Side-chain replacements in a nanobody designed against a TNT 1-94 Pol polyprotein

The target was the Triticinae retrovirus-related Pol polyprotein from transposon TNT 1-94, possibly a single domain of it: MALRSKLDDIKKLDSSAITYFNKIKVLADTLTSIGRPLSDEEFASYVIKGLDAEYDNLAEAVHNAKPPLPPHELFSRLLFTEQRIEA

The starting binder was a nanobody (VHH): QVQLQESGGGLVQAGSSLRLACAATGSVSNIVIMGWYRQAPGKQRGMVAIISSGGNTRYADSVKGRFTISRDNAKNTVYLQMNSLKPEDTATYYCHAVLERRVGGVSLFFSYWGQGTQVTVSS

Here is the predicted structure of the unmutated complex.
């Protein structure tokens, strides 16, 4: 099973931040269950990779975050950005 | 499970203030975001204000400077102070919460909505 390949294929597109983030979370937690957990940096990279150009400012902020954003904070920023874009 | 109960709505004249409250009850650990959305007849539901557990806020442009969101994490309650109300603010206001919950060994995010409270602003 190529879980990382599946992670690369997930795109947000028209889905909600919650739906999108949860799809990635399910695969990330599956990796943890087989002893191959993603770091926060790796998890964030997958989340950012599936976003389109409207999210480029978020992607830059996440890339520059030190330390890497934990999933809880990353989700909050994704939702805040989604709400700004939909306005 | 999780229940959100709004209060504080009503009929007021333009220029007045109202304070909405929403209490989250039930299995309410790890509330990541709370917020207020509104929907007028014939319109889509839109964000009014949201607040993270860390206190970061975002407001719709139409309410900036007039509305203030705050939360009391100990009471799992979010508030919306609405000042200088305008007829355009007339809508049903819905409380929203996003919780992180463990389901089958997976930690996922879930959205919960209140039943809504009516705010009517007459000119």
């Amino acid at each position: 099973m190529a879980l990382r390949s599946k992670l690369d294929d997930i795109k947000k597109l028209d889905s909600s931040a919650i739906t999108y983030f949860n799809k990635i979370k399910v695969l990330a937690d599956t990796l943890t269950s087989i002893g191959r957990p993603l770091s926060d940096e790796e998890f964030a990279s997958y989340v950012i990779k599936g976003l389109d150009a409207e999210y480029d400012n978020l992607a830059e902020a996440v890339h520059n975050a030190k330390p890497p954003l934990p999933p809880h904070e990353l989700f909050s920023r994704l939702l805040f950005t989604e709400q700004r874009i939909e306005a | 499970q999780v229940q959100l109960q709004e209060s504080g709505g009503g009929l007021v004249q333009a220029g007045s203030s109202l304070r909405l409250a929403c209490a989250a009850t039930g299995s309410v650990s790890n509330i990541v975001i709370m917020g207020w959305y509104r929907q007028a007849p014939g319109k889509q539901r839109g964000m009014v204000a949201i607040i993270s557990s860390g206190g970061n806020t975002r407001y719709a442009d139409s309410v900036k400077g007039r509305f203030t969101i705050s939360r009391d994490n100990a009471k799992n309650t979010v508030y919306l102070q609405m000042n200088s109300l305008k007829p355009e603010d007339t809508a049903t206001y819905y409380c929203h919460a996003v919780l992180e919950r463990r389901v089958g060994g997976v930690s996922l995010f879930f959205s919960y909505w209140g039943q809504g409270t009516q705010v009517t602003v007459s000119s």

The site was largely helical. One stretch of the target contributed I18, F21, N22, K25, V26 and D29, which the binder met with CDR3. A second contributed F75, S76, L79, F80, Q83 and R84, which faced mainly CDR1, CDR2 and the framework, although CDR3 also reached F75. Residues are numbered sequentially along each chain, not by an antibody scheme.

Every structure and outcome described here was computed, and none was measured. Each round made replacements in the binder and was compared with the reference, the best design up to that point, which was initially the starting nanobody.

Round 1. I33L+L108A changed a CDR1 residue that packed on target S76, L79 and F80 and a CDR3 residue that lay against target N22. The design ranked far lower than the reference and was discarded. It could not be placed on the target with confidence, so its contacts were unknown. Altered branching at 33 or lost bulk at 108 could have been responsible.

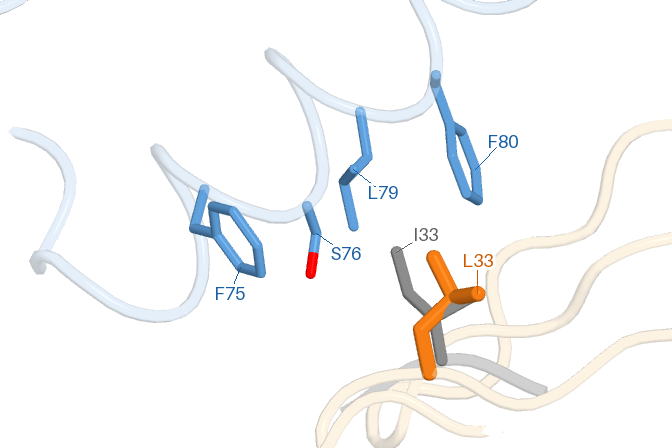
I33L near target F75, S76, L79 and F80, with the old side chain gray, the new one orange and target residues blue. These views use one predicted model apiece and draw its polar contacts as dashes; the text counts only contacts that most of the models share.

Round 2. L108R alone put a long, positively charged side chain in place of the leucine resting on target N22. Predicted affinity was lower, and the leucine was kept. Again no reliable pose emerged. Arginine may have been a poor fit so near the target's positive K25 and nonpolar V26.

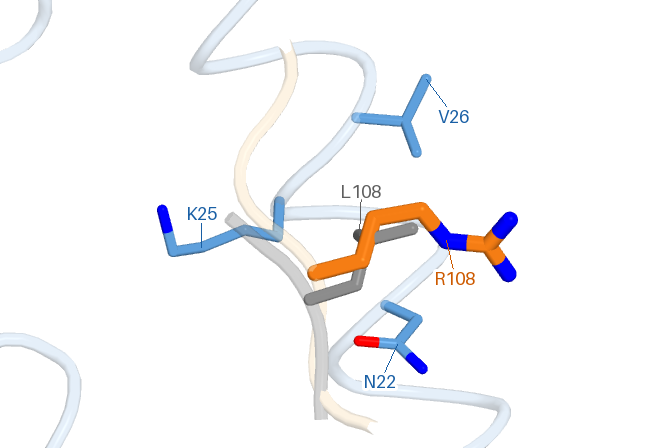
L108R beside target N22, K25 and V26.

Round 3. R58L replaced a CDR2 arginine that packed on target F80 while lying close to the like charge of target R84. Predicted affinity was much higher, and this design became the reference. L58 packed on target F80, Q83 and R84, and binder Y37 gained a hydrogen bond to target Q83. Leucine probably relieved charge repulsion while offering a nonpolar surface to the phenyl ring and to the aliphatic parts of the two polar side chains.

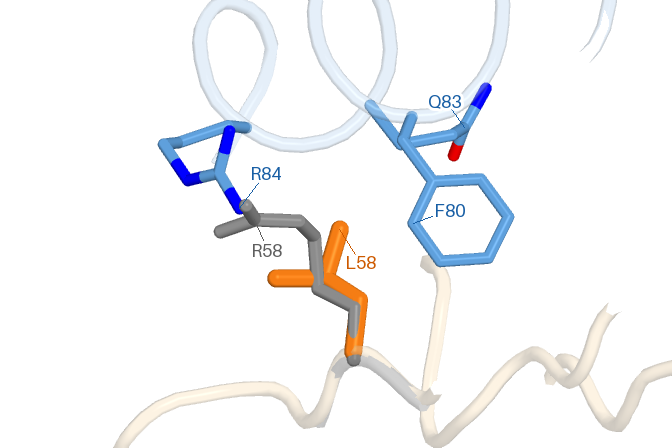
R58L with target F80, Q83 and R84.

Round 4. In N56D+S107G+L108F, the outgoing CDR2 asparagine grazed target F80, the CDR3 serine made a backbone hydrogen bond to target K25, and the leucine packed on target N22. The combination scored far below the reference and was dropped. D56 packed on target F80, G107 kept the backbone bond, and F108 spread over target N22, K25 and V26. These broader contacts did not explain the loss, though a carboxylate against an aromatic ring or a more flexible loop might have contributed.

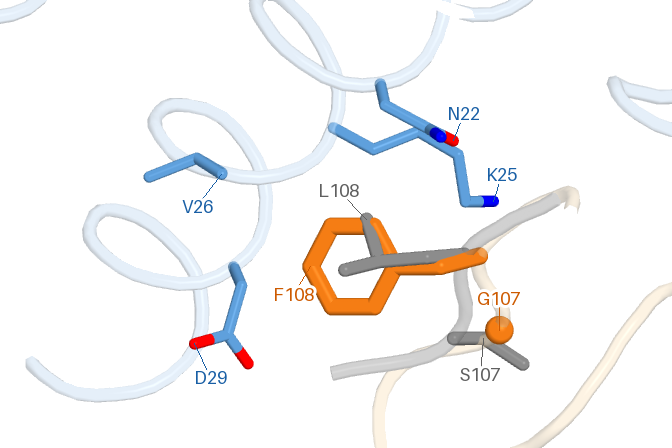
L108F and S107G near target N22, K25, V26 and D29.

Round 5. I50S+T57F+S111V altered a CDR2 isoleucine that packed on target F80 and Q83, along with residues that only brushed target F80 (T57) and I18 (S111, in CDR3). The set was predicted to impair binding and was not retained. The pose shifted, leaving S50 in slight contact with target S76, F57 without a steady partner, and V111 on target I18 and F75. Binder S52 and N56 formed hydrogen bonds to target E73, but binder V32 left target F75 and binder I33 left target L79 and F80. Removing nonpolar bulk at 50 may have let the nanobody slide.

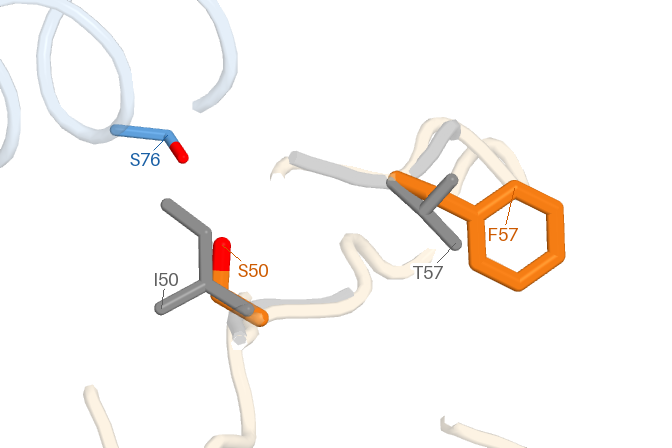
I50S and T57F, with target S76 drawn and the old binder laid onto the new pose.

Round 6. L108V+S111R shortened the side chain on target N22 and enlarged the one at the edge of target I18. Predicted affinity was much lower, so the reference stood. V108 still packed on target N22, R111 packed on target I18, and binder E100 gained a salt bridge with target K25. Nothing in these contacts accounted for the decline.

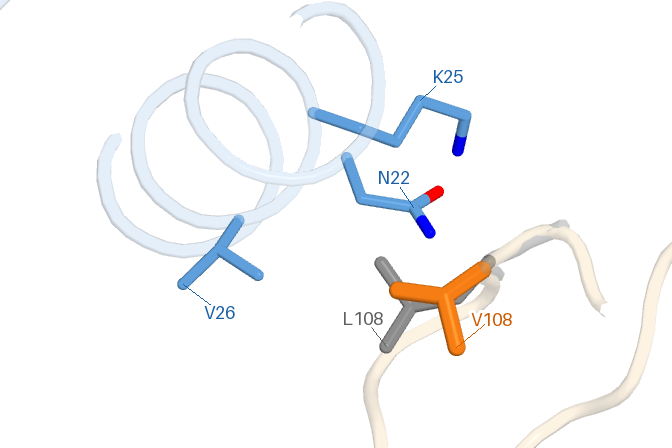
L108V alongside target N22, K25 and V26.

Round 7. I50K+S52A+S107V replaced two CDR2 residues on target F80, of which I50 also reached target Q83, and the serine whose backbone bonded to target K25. The design ranked far lower and was set aside. K50 and A52 both packed on target F80, but position 50 lost target Q83. The backbone bond at 107 went to target D29 instead, and binder V98 gained target L79. A charge introduced into a nonpolar contact was one plausible cost, although it was not tested alone.

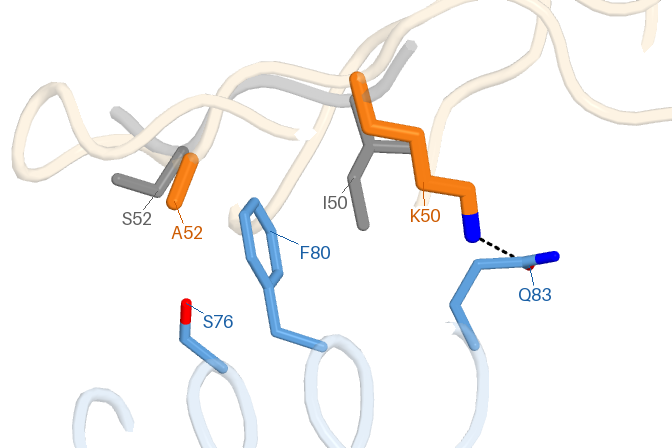
I50K and S52A with target S76, F80 and Q83.

Round 8. F109L removed the aromatic ring from a CDR3 residue that packed on target F21 and F75 and made a backbone hydrogen bond to target N22. Predicted affinity was essentially unchanged, and the reference kept its phenylalanine. L109 preserved these interactions, suggesting that a sizeable aliphatic group could stand in for the ring. Elsewhere, binder E100 gained a salt bridge with target K25 and a hydrogen bond to target H72. This may have offset contacts lost by binder V32, I33 and Y37 with target F75, F80 and Q83, respectively.

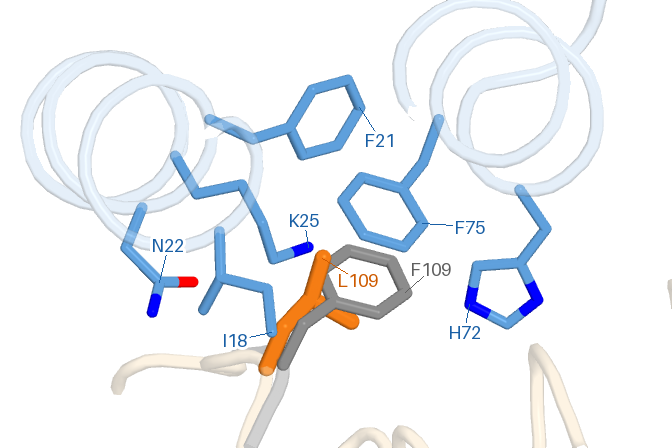
F109L among target I18, F21, N22, K25, H72 and F75.

Round 9. S107D+F109Y placed an acid where serine had bonded through its backbone to target K25, and added a hydroxyl to the ring lying on target F21 and F75. The pair was predicted to improve binding, and both replacements entered the reference. Y109 retained the aromatic packing and the backbone bond to target N22. D107 made only slight contact with target K25, while binder V106 now packed on that lysine. A negative charge near K25 may have helped, but no salt bridge appeared, and neither replacement could be credited separately.

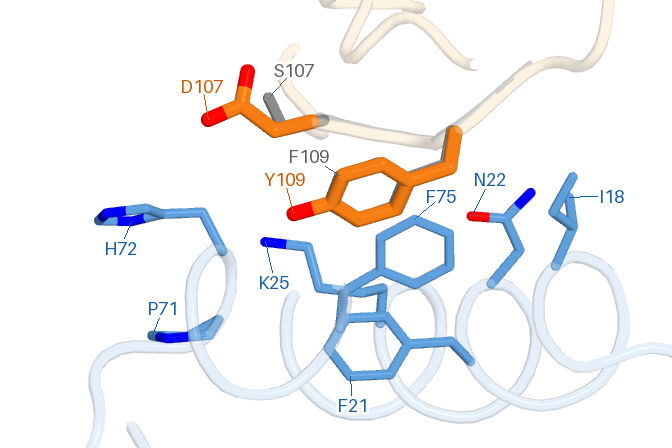
F109Y and S107D near target I18, F21, N22, K25, P71, H72 and F75.

Round 10. L108W+S111W introduced tryptophans where leucine packed on target N22 and serine skimmed target I18. This variant scored far below the reference and was abandoned. W108 covered target N22 and V26, and W111 reached target I18 and L79. Other contacts rearranged: binder V32 moved from target F75 to H72, binder I50 lost target Q83, and binder S52 lost target F80. The large rings may have disturbed the seating of the other loops.

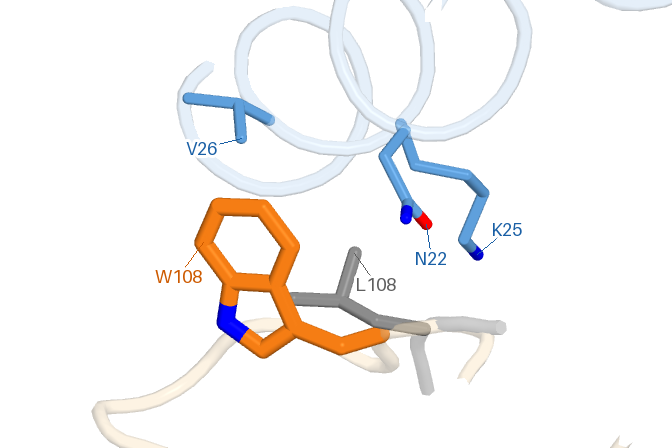
L108W next to target N22, K25 and V26.

Round 11. V98E+D107N+Y109M changed the CDR3 residues that packed on target I18 and F75 (V98), brushed target K25 (D107), and lay on target F21 and F75 (Y109). Predicted affinity was much lower, and none was kept. No dependable pose was obtained. Burying glutamate against a hydrophobic patch was a likely penalty, but the other replacements could have added to it.

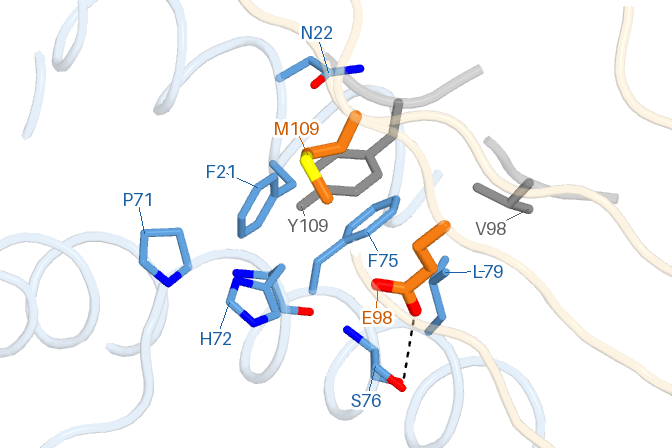
Y109M and V98E with target F21, N22, P71, H72, F75, S76 and L79.

Round 12. I33V trimmed one carbon from the CDR1 side chain that packed on target L79 and F80. It ranked about level with the reference, which retained isoleucine. V33 contacted the same target residues, so a smaller β-branched, nonpolar side chain appeared sufficient here.

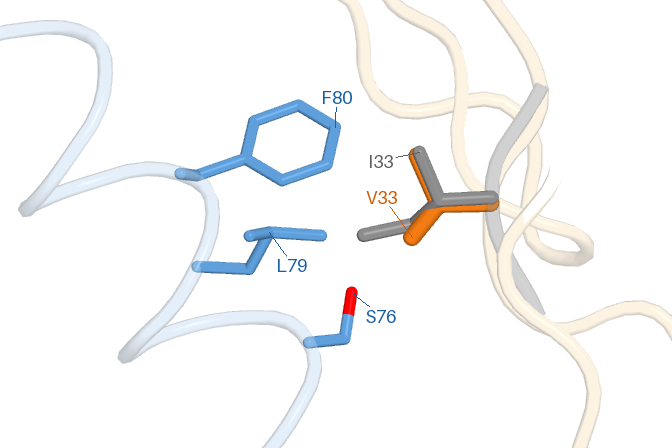
I33V facing target S76, L79 and F80.

Round 13. I33Y+L108G enlarged the residue on target L79 and F80 and removed the side chain on target N22. The pair was predicted to impair binding severely and was rejected. Y33 kept target L79 but lost F80, and G108 scarcely reached target N22. Binder V106 came off target K25 and D29, while binder D107 approached the like charge of D29. Poor accommodation of the tyrosine and a loosened CDR3 were both possible causes.

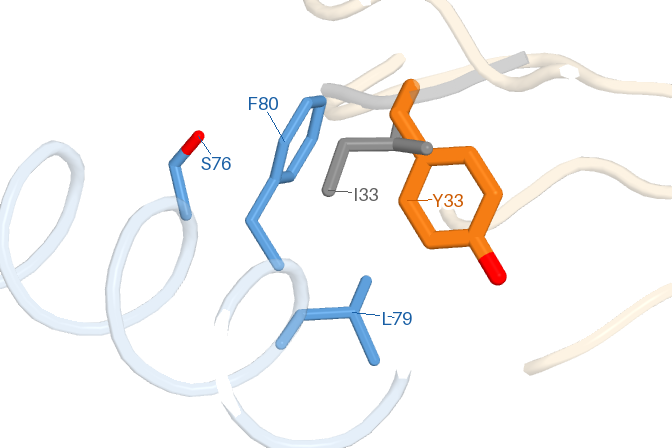
I33Y with target S76, L79 and F80.

Round 14. G105N+L108S put small polar residues in place of a CDR3 glycine at the edge of target D29 and the leucine on target N22. The design ranked far lower, leaving the reference unchanged. N105 and S108 made only glancing contact with those partners, and binder V106 exchanged target K25 for V26. Binder D107 formed a backbone hydrogen bond to target D29 but again lay close to its charge. As in round 13, this suggested that a small residue at 108 let the loop settle less favorably.

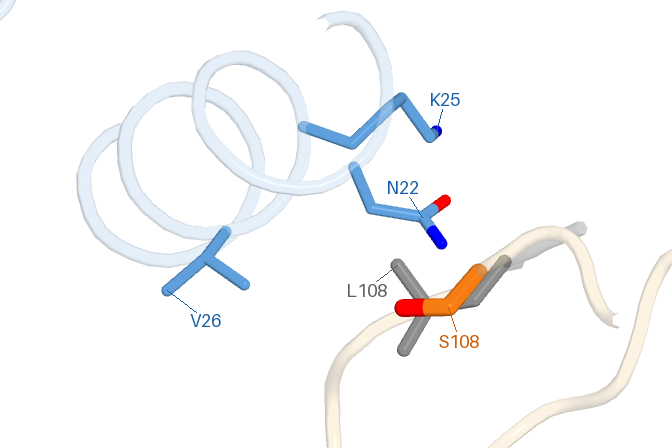
L108S near target N22, K25 and V26.

Round 15. V32S+L108I+Y109N altered the CDR1 valine on target F75, the leucine on target N22 and the tyrosine on target F21 and F75. It scored far below the reference and was not carried forward. S32 and I108 kept their partners. N109 held target F75 and added a further hydrogen bond to target N22, but no longer reached F21, and binder Y37 lost its bond to target Q83. The new polar contact probably could not make up for reduced nonpolar cover of the target's aromatic rings.

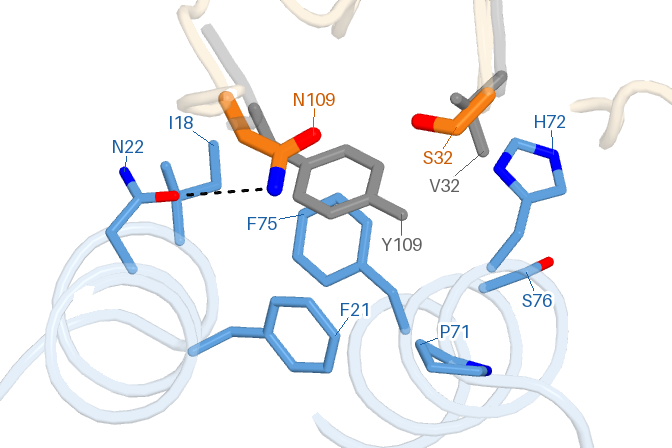
Y109N and V32S with target I18, F21, N22, P71, H72, F75 and S76.

Round 16. I50S+L58I+Y109N changed two CDR2 residues packed on target F80 and Q83, with L58 also on R84, and the tyrosine spanning target F21 and F75. Predicted affinity was much lower, and the set was discarded. The pose shifted: S50 grazed target S76, I58 lay on target S76, R77 and F80, and N109 again lacked target F21. Binder I33 moved from target L79 and F80 to F75. A similar shift had accompanied I50S in round 5, supporting the inference that I50 helped to position the nanobody.

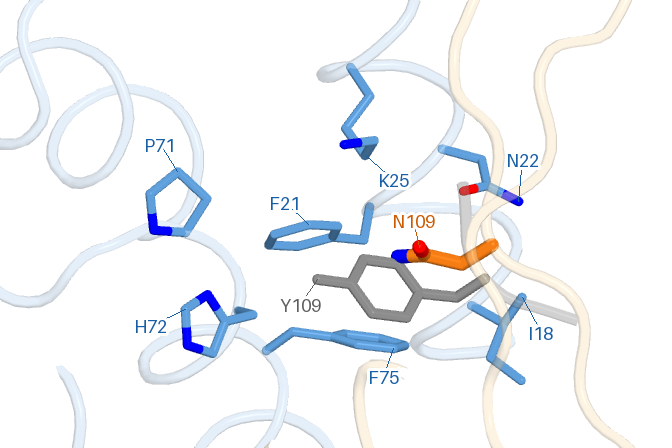
Y109N among target I18, F21, N22, K25, P71, H72 and F75.

Round 17. S52G+G105T+S111D replaced a CDR2 serine packed on target F80 and two CDR3 residues that only skirted target D29 and I18, respectively. The design ranked higher and became the reference. T105 formed a hydrogen bond to target D29, D111 packed on target I18, and G52 kept only slight contact with target F80. Binder V98 also gained target L79. Pairing a hydroxyl-bearing residue with a carboxylate was a plausible source of the gain, though it was not isolated. Packing on I18 was less persuasive, since valine, arginine and tryptophan at 111 had all done so in lower-ranking designs.

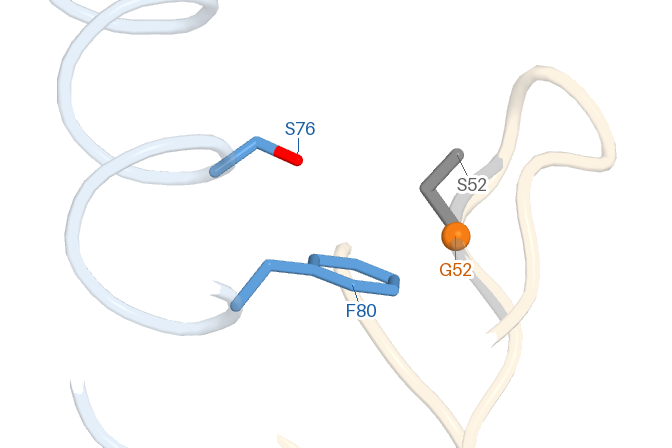
S52G beside target S76 and F80.

Round 18. D107E+Y109T lengthened the acid that brushed target K25 and shrank the residue on target F21 and F75. The pair was predicted to impair binding strongly and was not adopted. E107 made a backbone hydrogen bond to target K25, and binder E100 formed a salt bridge with that lysine, while binder V106 lost it. T109 packed on target I18 and F75 and kept the backbone bond to N22, but missed F21. As with asparagine, the side chain at 109 was probably too short to span both rings.

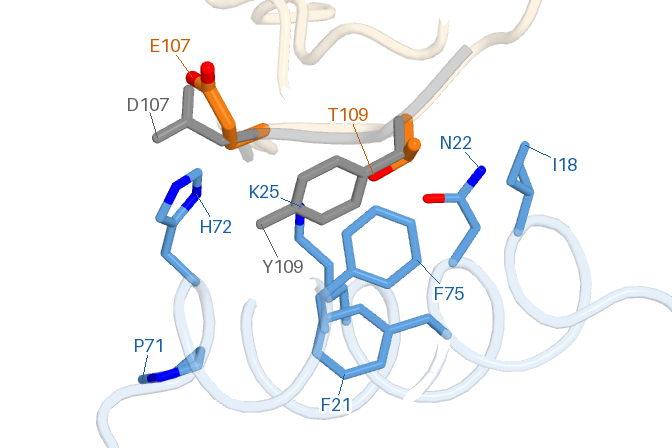
Y109T and D107E near target I18, F21, N22, K25, P71, H72 and F75.

Round 19. N56I+T57M+T105N changed CDR2 residues that packed on (N56) or grazed (T57) target F80, and the threonine hydrogen-bonded to target D29. The variant scored below the reference and was dropped. I56 and M57 made much the same contacts as their predecessors, whereas N105 was left with a marginal contact to target D29. Loss of the hydrogen bond was the most evident explanation, although the CDR2 replacements could not be excluded.

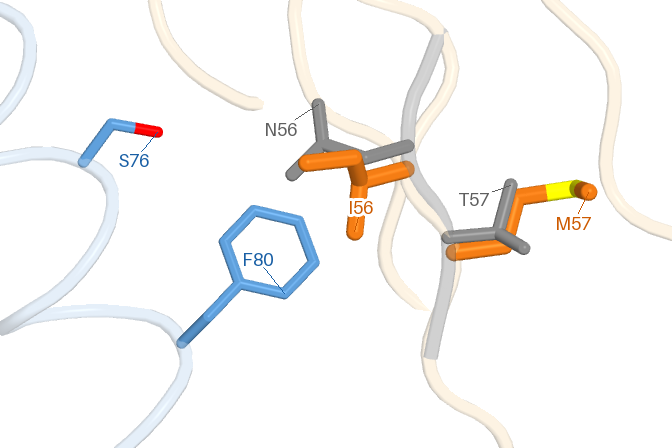
N56I and T57M with target S76 and F80.

The best design overall came from round 17 and carried S52G+R58L+G105T+S107D+F109Y+S111D. It ranked far higher than the starting nanobody, and its interface was predicted with confidence. Its sequence was: QVQLQESGGGLVQAGSSLRLACAATGSVSNIVIMGWYRQAPGKQRGMVAIIGSGGNTLYADSVKGRFTISRDNAKNTVYLQMNSLKPEDTATYYCHAVLERRVGTVDLYFDYWGQGTQVTVSS

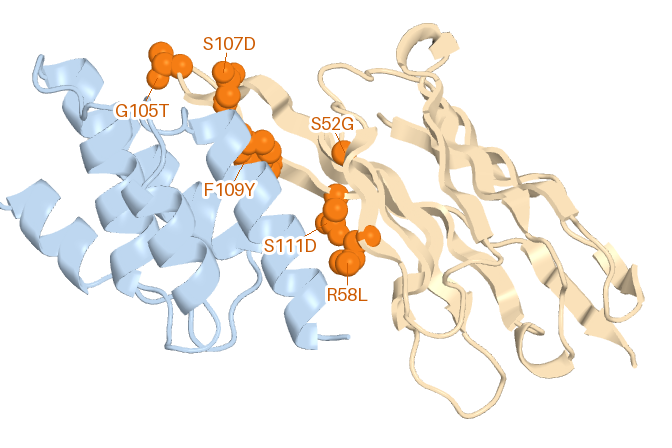
The final complex, with the target pale blue, the binder pale orange and side chains that differ from the start shown as orange spheres.

Overall, the predictions favored nonpolar cover of the target's hydrophobic residues. On the binder, this meant V32 on target F75, isoleucine or valine at 33 on target L79 and F80, I50 on target F80 and Q83, and V98 on target I18, F75 and L79. Leucine at 58, packing on target F80, Q83 and R84, gave the only improvement traced to a single replacement. Binder position 109 appeared to need a side chain able to span target F21 and F75, as tyrosine, phenylalanine and leucine did. At binder position 108, against target N22 and V26, every design without leucine ranked lower, although only arginine was tested alone.

The favored polar contacts were hydrogen bonds from binder Y37 to target Q83, from the backbone of binder Y109 to target N22 and, less certainly, from binder T105 to target D29. Features to avoid, mostly inferred from combined replacements, were a positive charge near target R84, charged residues at binder positions 50, 98 and 108, a small residue at 50, and short polar residues at 109. Added bulk or extra contacts did not by themselves bring higher predicted affinity.